# Recognizing ribosome-binding factor A with a helical minibinder

A methionine projects from a helix of ribosome-binding factor A, offering a flexible, nonpolar side chain to a partner. Leucines, an isoleucine and a valine continue along the helix toward charged residues, and strands lie near its other end. The target comes from the Bacteroidota/Chlorobiota group, and the binder is a 68-residue, three-helix miniprotein.

Target sequence: MSIRTQKVAGLIRDYLSEPLRRIASEMSAGLITVTSVRVSDDLKIATVYLSVYGGKASAAKVLERIKDEKGRIRHSIAGKLTLRSSPDLRFFLDDTLDAMDNIQALLDKVKRDDEAAGRTPHKEETVADEDEADTLSTD

Starting binder sequence: SQEYLNRNLRALAEKVRYYKKNGIKASSELIEALRQIIKVYEKFVEHGEKMSREARDIVREIKEYLRQ

The predicted pose of the binder on its target:
């Protein structure tokens, strides 16, 4: 991992913000965020991970549109990178945030099912504002 | 962020340990949550994130549980 690849990755991340913001606006896609950029050691390939959040358009359709505009996007940043040749851009979805929200929803259901079955190994303390103490754990 | 991931890892690890100790069969929801958090962890590693020893240990523990 070279300092140069890290610098180029950071620049690509910064320079992608404007064209991606334009595409998000055109598609009513909410927010397109670059979550990471990885540049190959020979600087020929830049792999860009994207998150799409809060809009009407599906993430898959947004990714397809970005891929269709890849040449224009590459051109718009190439002059700013001051490299002998700009990297080929490869775009992928990063669905990590959506996955973590789904994990929390699943865990919440598991917690509710455990409570309904009388299984509460770490019972949340019921907030009793001004009342007497609540029923203590029976474990 | 890693803090969000780590919080979910700890919560799921506690459920796994409790279910193992008490012989409780994991629901489809628990199994799916466990599979998904491993995938999220692996994405953090793929993106070059430095993962804590605790996170690595929990993921190994969850993987072992899922093999049963």
């Amino acid at each position: 991992m070279s300092i140069r690849t890290q610098k180029v990755a950071g620049l690509i991340r910064d320079y992608l913000s404007e064209p991606l913001r334009r595409i998000a606006s055109e598609m009513s896609a909410g927010l397109i965020t670059v979550t990471s950029v990885r540049v190959s050691d020979d600087l020929k390939i830049a792999t860009v991970y994207l998150s799409v959040y809060g809009g009407k358009a599906s993430a898959a359709k947004v990714l397809e549109r970005i891929k269709d505009e890849k040449g224009r996007i590459r051109h718009s940043i190439a002059g700013k990178l001051t490299l002998r040749s700009s990297p080929d851009l490869r775009f992928f979805l990063d669905d990590t945030l959506d996955a973590m929200d789904n994990i929390q929803a699943l865990l919440d259901k598991v917690k509710r099912d455990d409570e309904a079955a009388g299984r509460t190994p770490h019972k949340e303390e019921t907030v009793a504002d001004e009342d007497e103490a609540d029923t203590l754990s029976t474990d | 962020s890693q803090e969000y991931l780590n919080r979910n890892l700890r919560a799921l690890a506690e459920k796994v340990r409790y279910y193992k100790k008490n012989g409780i069969k994991a629901s489809s929801e628990l199994i799916e949550a466990l599979r998904q958090i491993i995938k999220v962890y692996e994405k953090f590693v793929e993106h070059g994130e430095k993962m804590s020893r605790e996170a690595r240990d929990i993921v190994r523990e969850i993987k072992e549980y899922l093999r049963q």

Binder helices 1 and 2 meet the target helix around that methionine, M100. All structures and binding changes here come from computational assessment of predicted interfaces, not from measurement. Each variant is made from, and compared with, the template, meaning the best design so far. Substitutions are always in the binder, and target residues are identified as such.

## Helix 1 and the ends of helix 2

Y18L, in helix 1, is predicted to be neutral, and the template stays. The tyrosine rests against target R119, whereas leucine only grazes target P121, suggesting that the ring's contact contributes little here.

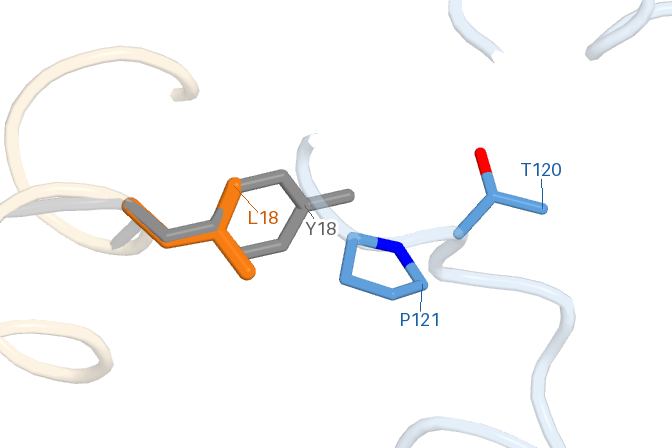
Y18L near target T120 and P121, with the old binder overlaid on the new pose, the old side chain gray, the new one orange and target residues blue. Each close-up shows one of several predicted models, with close polar atoms joined by dashes; the text follows the consensus of the predictions, so the two can differ.

Combining N8L and K15R in helix 1 with S28K and H47M in helix 2 is predicted to be beneficial, and this variant becomes the template. L8 trades a hydrogen bond to target Q104 for packing against target M100, I103 and Q104, a plausible match for this largely nonpolar patch. R15 keeps the salt bridge to target D114 and shifts from target V110 to K111 and P121. M47 still lies against target Y49 and D94 and adds a backbone hydrogen bond to target S36. Position 28 makes no lasting contact either way. No substitution can be credited alone.

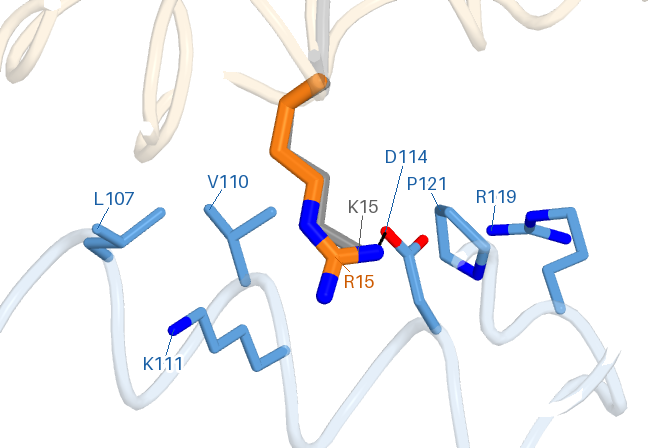
K15R among target V110, K111, D114 and P121.

The helix 2 substitution L30F is predicted to be neutral and is not kept. The ring meets target V110 more fully, and binder L12 reaches target L107, yet the added packing brings no evident gain.

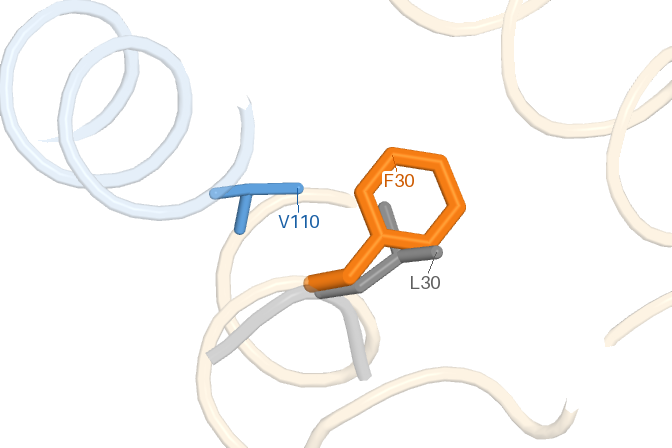
L30F beside target V110.

A variant with E14A and R15E in helix 1 and Y41F and M47R in helix 2 is predicted to be deleterious. A14 loses the hydrogen bond to target H122, and E15 confronts target D114 with a like charge in place of a salt bridge. R47 pairs with target D94 but gives up the backbone bond to target S36, while position 41 stays off the interface. Repulsion is one plausible cost among several.

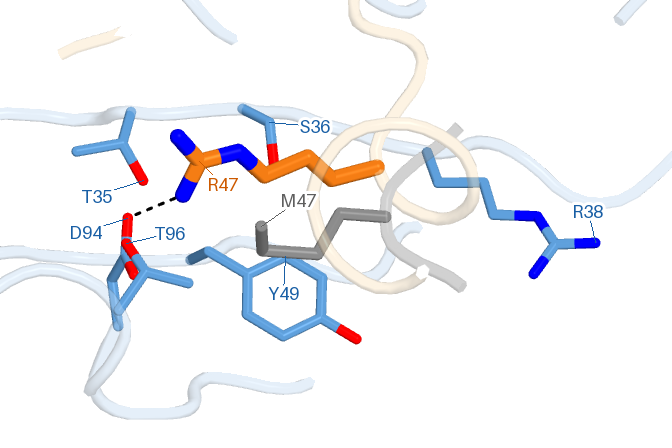
M47R with target S36, R38, Y49 and D94.

For I38V, in helix 2, the prediction is neutral, so isoleucine stays. Neither side chain engages the target steadily.

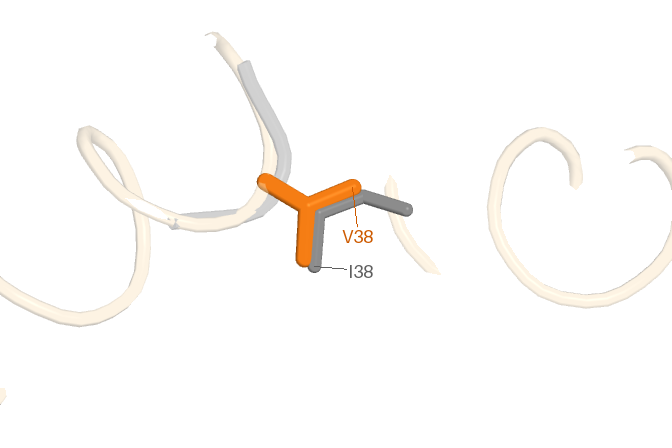
I38V, with no target residue near enough to draw.

## Around target M100 and the flanking contacts

L5R, early in helix 1, is predicted to be deleterious. Arginine contacts target M100 more than leucine does, but binder F44 leaves that methionine, and binder Y4 loses its hydrogen bond to the methionine's backbone and its contact with target L97. A charged group may fit poorly beside this nonpolar patch.

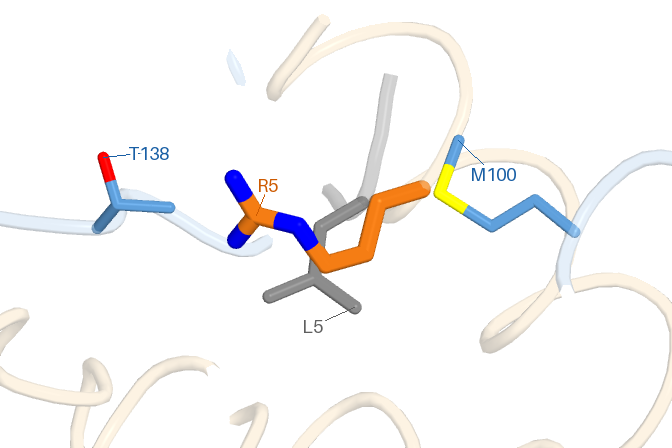
L5R with target M100 and T138.

Together, Y4F and E14T in helix 1, F44H in helix 2 and E49S in the following loop are predicted to be neutral, leaving the template unchanged. F4 retains packing against target M100 without tyrosine's hydrogen bonds, T14 exchanges target H122 for P121, H44 keeps only target T96, and S49 leaves target T35. The lost contacts seem dispensable, unless the changes offset one another.

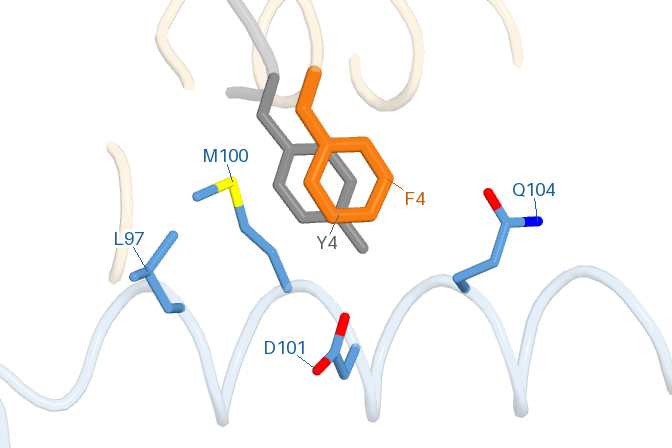
Y4F among target L97, M100, D101 and Q104.

The combination of S1V at the N terminus, E14L in helix 1, I24E in the first connecting loop and I37T in helix 2 is predicted to be deleterious. V1 reaches target L97, and E24 gains a salt bridge to target R119. However, L14 trades the bond to target H122 for contact with target E125, and the smaller, polar T37 nearly loses target I103. Binder K43 and E46 also release target Y49. These losses may outweigh the gains.

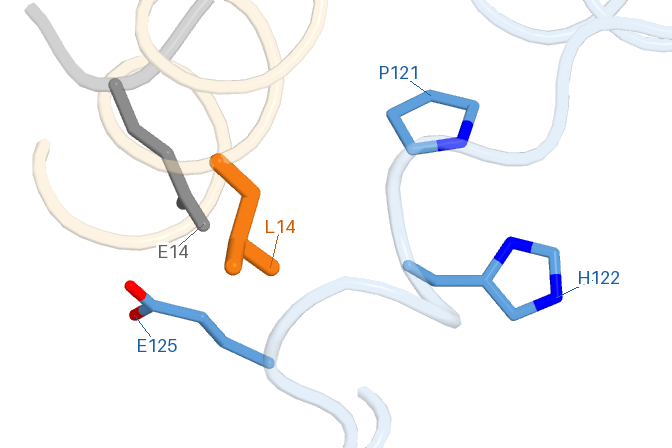
E14L near target P121, H122 and E125.

L5V and Y18F in helix 1, with K43R in helix 2 and G48W just beyond it, are predicted to be strongly deleterious. V5 meets target M100, F18 adds target T120, and R43 leaves target Y49 for polar bonds to target D95 and T96. W48 finds no steady partner, and binder V40 and F44 lose some packing. Replacing a flexible glycine may strain the loop, though this effect is not isolated.

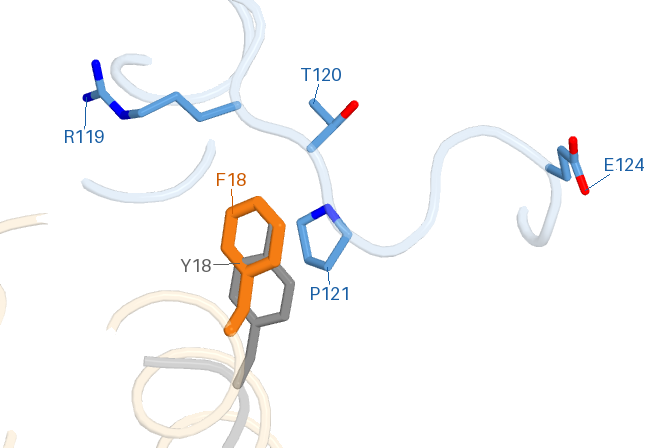
Y18F alongside target R119, T120 and P121.

On its own, L8Y in helix 1 is predicted to be deleterious. Tyrosine keeps leucine's partners, reaches target V127 and hydrogen bonds to target Q104, but binder Y4 loses contact with target L97 and its bonds to target M100 and D101. The larger ring may crowd its neighbor one helical turn away.

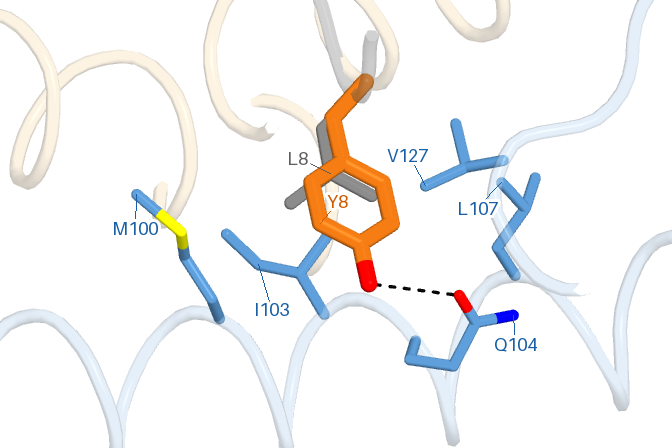
L8Y with target M100, I103, Q104 and V127.

## Helix 2 and the target strands

E32D, A33S and K43E in helix 2, joined by E49D in the loop, are predicted to be deleterious. The shorter D32 almost loses target L106, and S33 puts a polar group beside that leucine. E43 leaves target Y49 and brings negative charge near target D95, while D49 has no steady contact. Both poorer packing and repulsion could contribute.

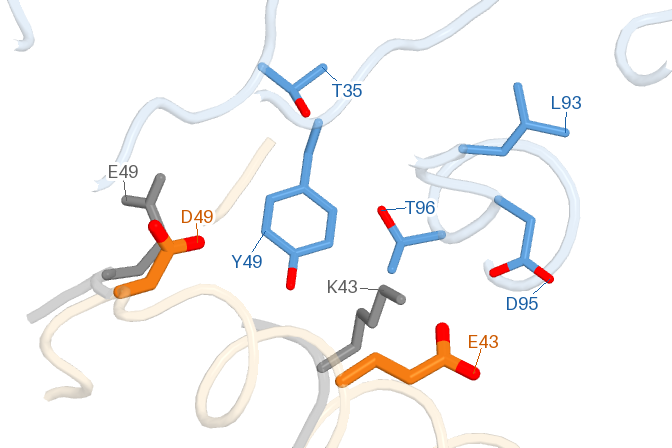
K43E and E49D with target T35, Y49, D95 and T96.

M47R alone, at the end of helix 2, is predicted to be deleterious. Salt bridges form from R47 to target D94 and from binder K43 to target D95. In exchange, the backbone bond to target S36 disappears, and target Y49 loses both the packing of binder K43 and the hydrogen bond from binder E46. Fit against the strands apparently matters more than charge pairing, which water can weaken at a surface.

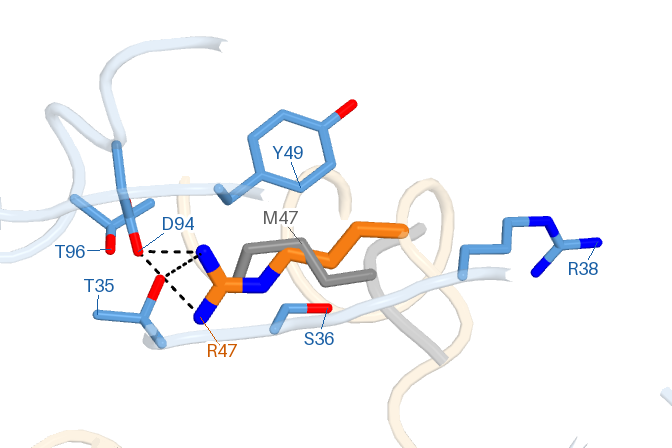
M47R beside target S36, Y49, D94 and T96.

One turn earlier, F44Y is predicted to be neutral and is not adopted. Either ring lies against target T96 and M100, and the hydroxyl gains no target partner.

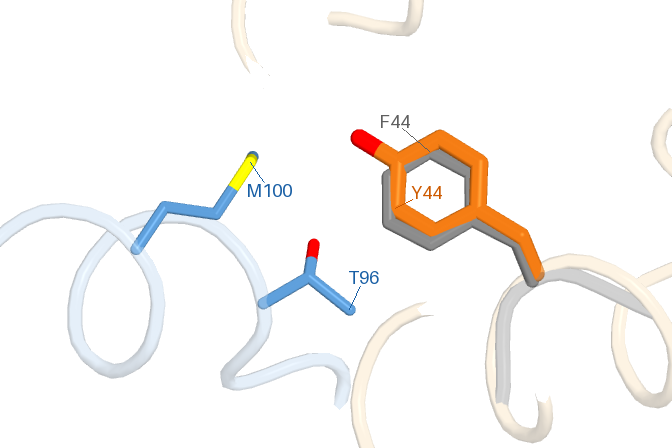
F44Y with target T96 and M100.

The helix 2 set E29M, E32D, Q36N and M47I is predicted to be deleterious. M29 removes a like charge near target D113 but also the salt bridge to target K109. D32 withdraws from target L106, and N36 loses the hydrogen bond to target N102. Branched I47 lacks the backbone bond to target S36, and binder K43 and E46 again release target Y49, hinting that nonpolar character alone is insufficient at position 47.

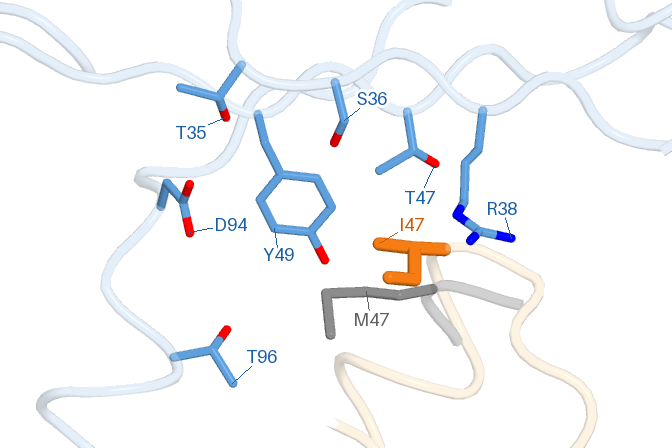
M47I among target S36, R38, Y49 and D94.

With S27I in the preceding loop and A33V, Q36Y and K43N in helix 2, the prediction is strongly deleterious. V33 adds contact with target I103, but Y36 lacks the bond to target N102, and neither I27 nor N43 holds the target. Binder E29 and E32 also lose packing, so the bulkier residues may shift the helix.

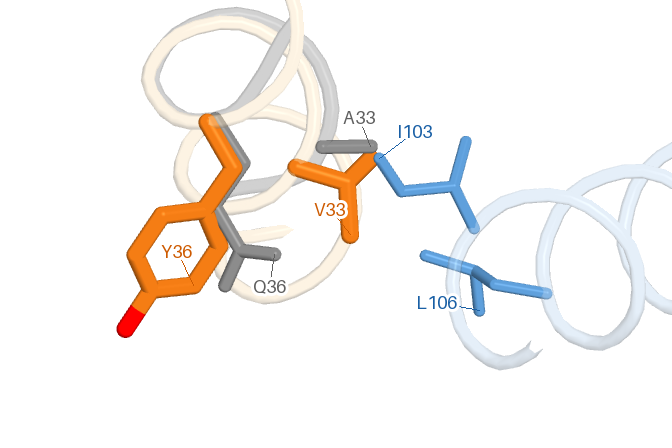
Q36Y and A33V near target I103 and L106, with the old binder overlaid on the new pose.

S1A at the N terminus, E32Q and E46D in helix 2 and G48M in the loop are together predicted to be strongly deleterious. Contacts at positions 1 and 32 are unchanged. The shorter D46 loses the hydrogen bond to target Y49, M48 finds no partner, and binder V40 parts from target T96 and M100. Lost reach at position 46 or lost flexibility at 48 may unseat this end of the helix.

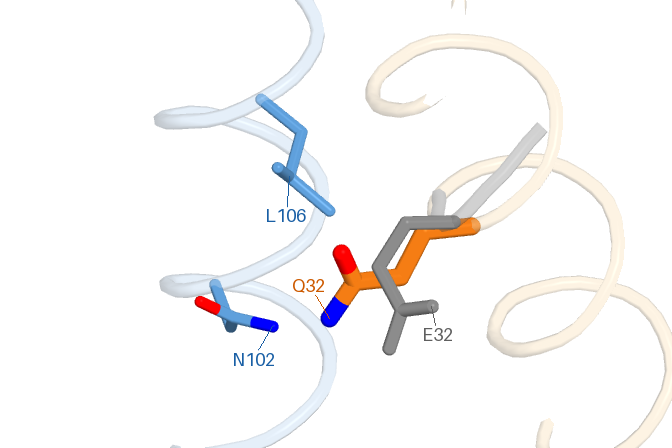
E32Q beside target N102 and L106.

## The loop after helix 2 and the helical faces

The loop substitution E49H is predicted to be beneficial and is carried into the template. Histidine, like glutamate, only brushes target T35, so the contacts do not explain the gain.

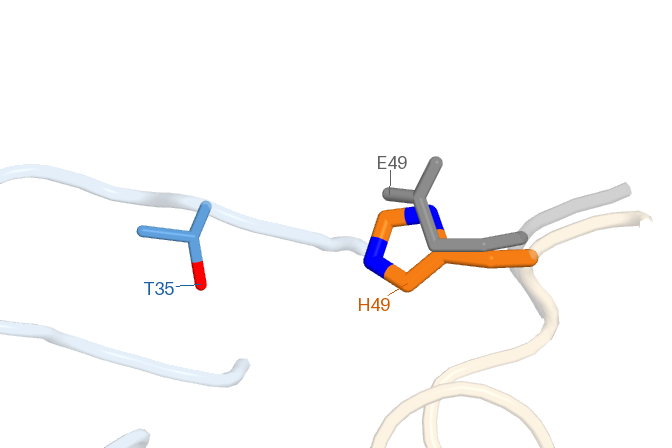
E49H near target T35.

L8M and E14A in helix 1, combined with V40M and F44L in helix 2, are predicted to be strongly deleterious. M8 keeps the same partners, and M40 spreads onto target A99 and I103. Meanwhile, L44 loses target M100, A14 exchanges target H122 for E124 and E125, and binder Y4 shifts its hydrogen bonding to target Q104. Reshaping several side chains around target M100 may spoil their joint fit.

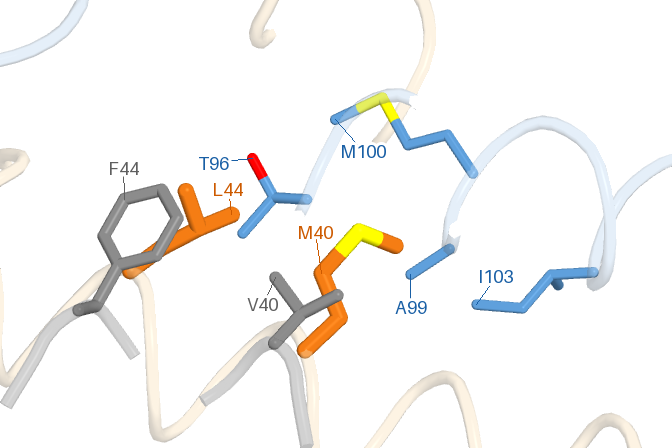
V40M and F44L with target T96, A99, M100 and I103.

A variant carrying E14L in helix 1, L30F and M47R in helix 2 and V59A in helix 3 is predicted to be strongly deleterious. L14 loses target H122, F30 meets target V110, and R47 disrupts the strand contacts as before. Position 59 has no steady target contact, though alanine could loosen the binder's own packing. The penalty exceeds that of M47R alone on the earlier template, suggesting that other substitutions contribute.

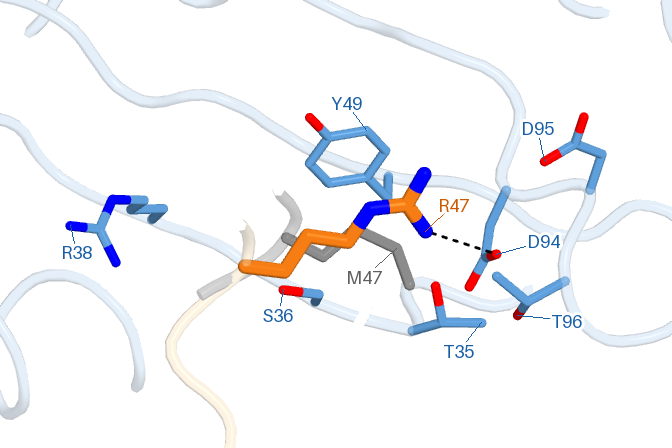
M47R with target S36, Y49, D94 and D95.

## The interface as a whole

The best design carries N8L, K15R, S28K, H47M and E49H. It is predicted to bind far better than the starting binder, and its interface is modelled with confidence.

Final binder sequence: SQEYLNRLLRALAERVRYYKKNGIKASKELIEALRQIIKVYEKFVEMGHKMSREARDIVREIKEYLRQ

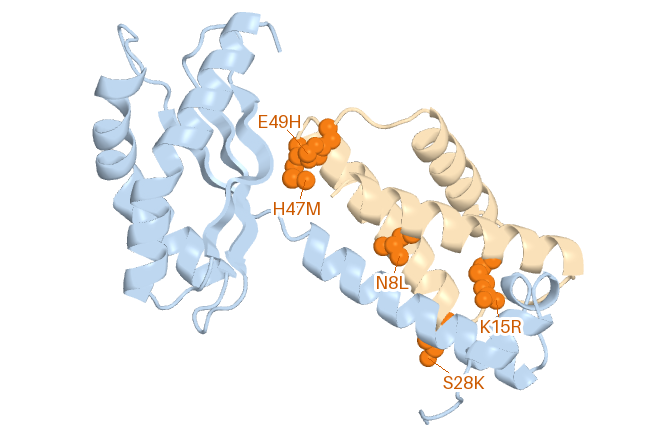
The final complex, with the target pale blue, the binder pale orange and side chains that differ from the start as orange spheres.

The predictions favor a fitted nonpolar surface along the target helix: binder L8, V40 and an aromatic residue at 44 around target M100, I37 against target I103, and small A33 against target L106. Polar residues border it, with binder Q36 reaching target N102, R15 pairing with target D114, and E46 bonding to target Y49. By the strands, they favor methionine at binder position 47, together with K43, G48 and H49. Many of these preferences rest on combined substitutions and remain tentative.

The predictions disfavor arginine at binder positions 5 and 47 and tyrosine at 8. Less directly, they argue against acids at 15 and 43, shortened side chains along helix 2's contact face, and bulk at 48. In these models, an extra salt bridge or a larger side chain tends not to pay when neighboring contacts are lost.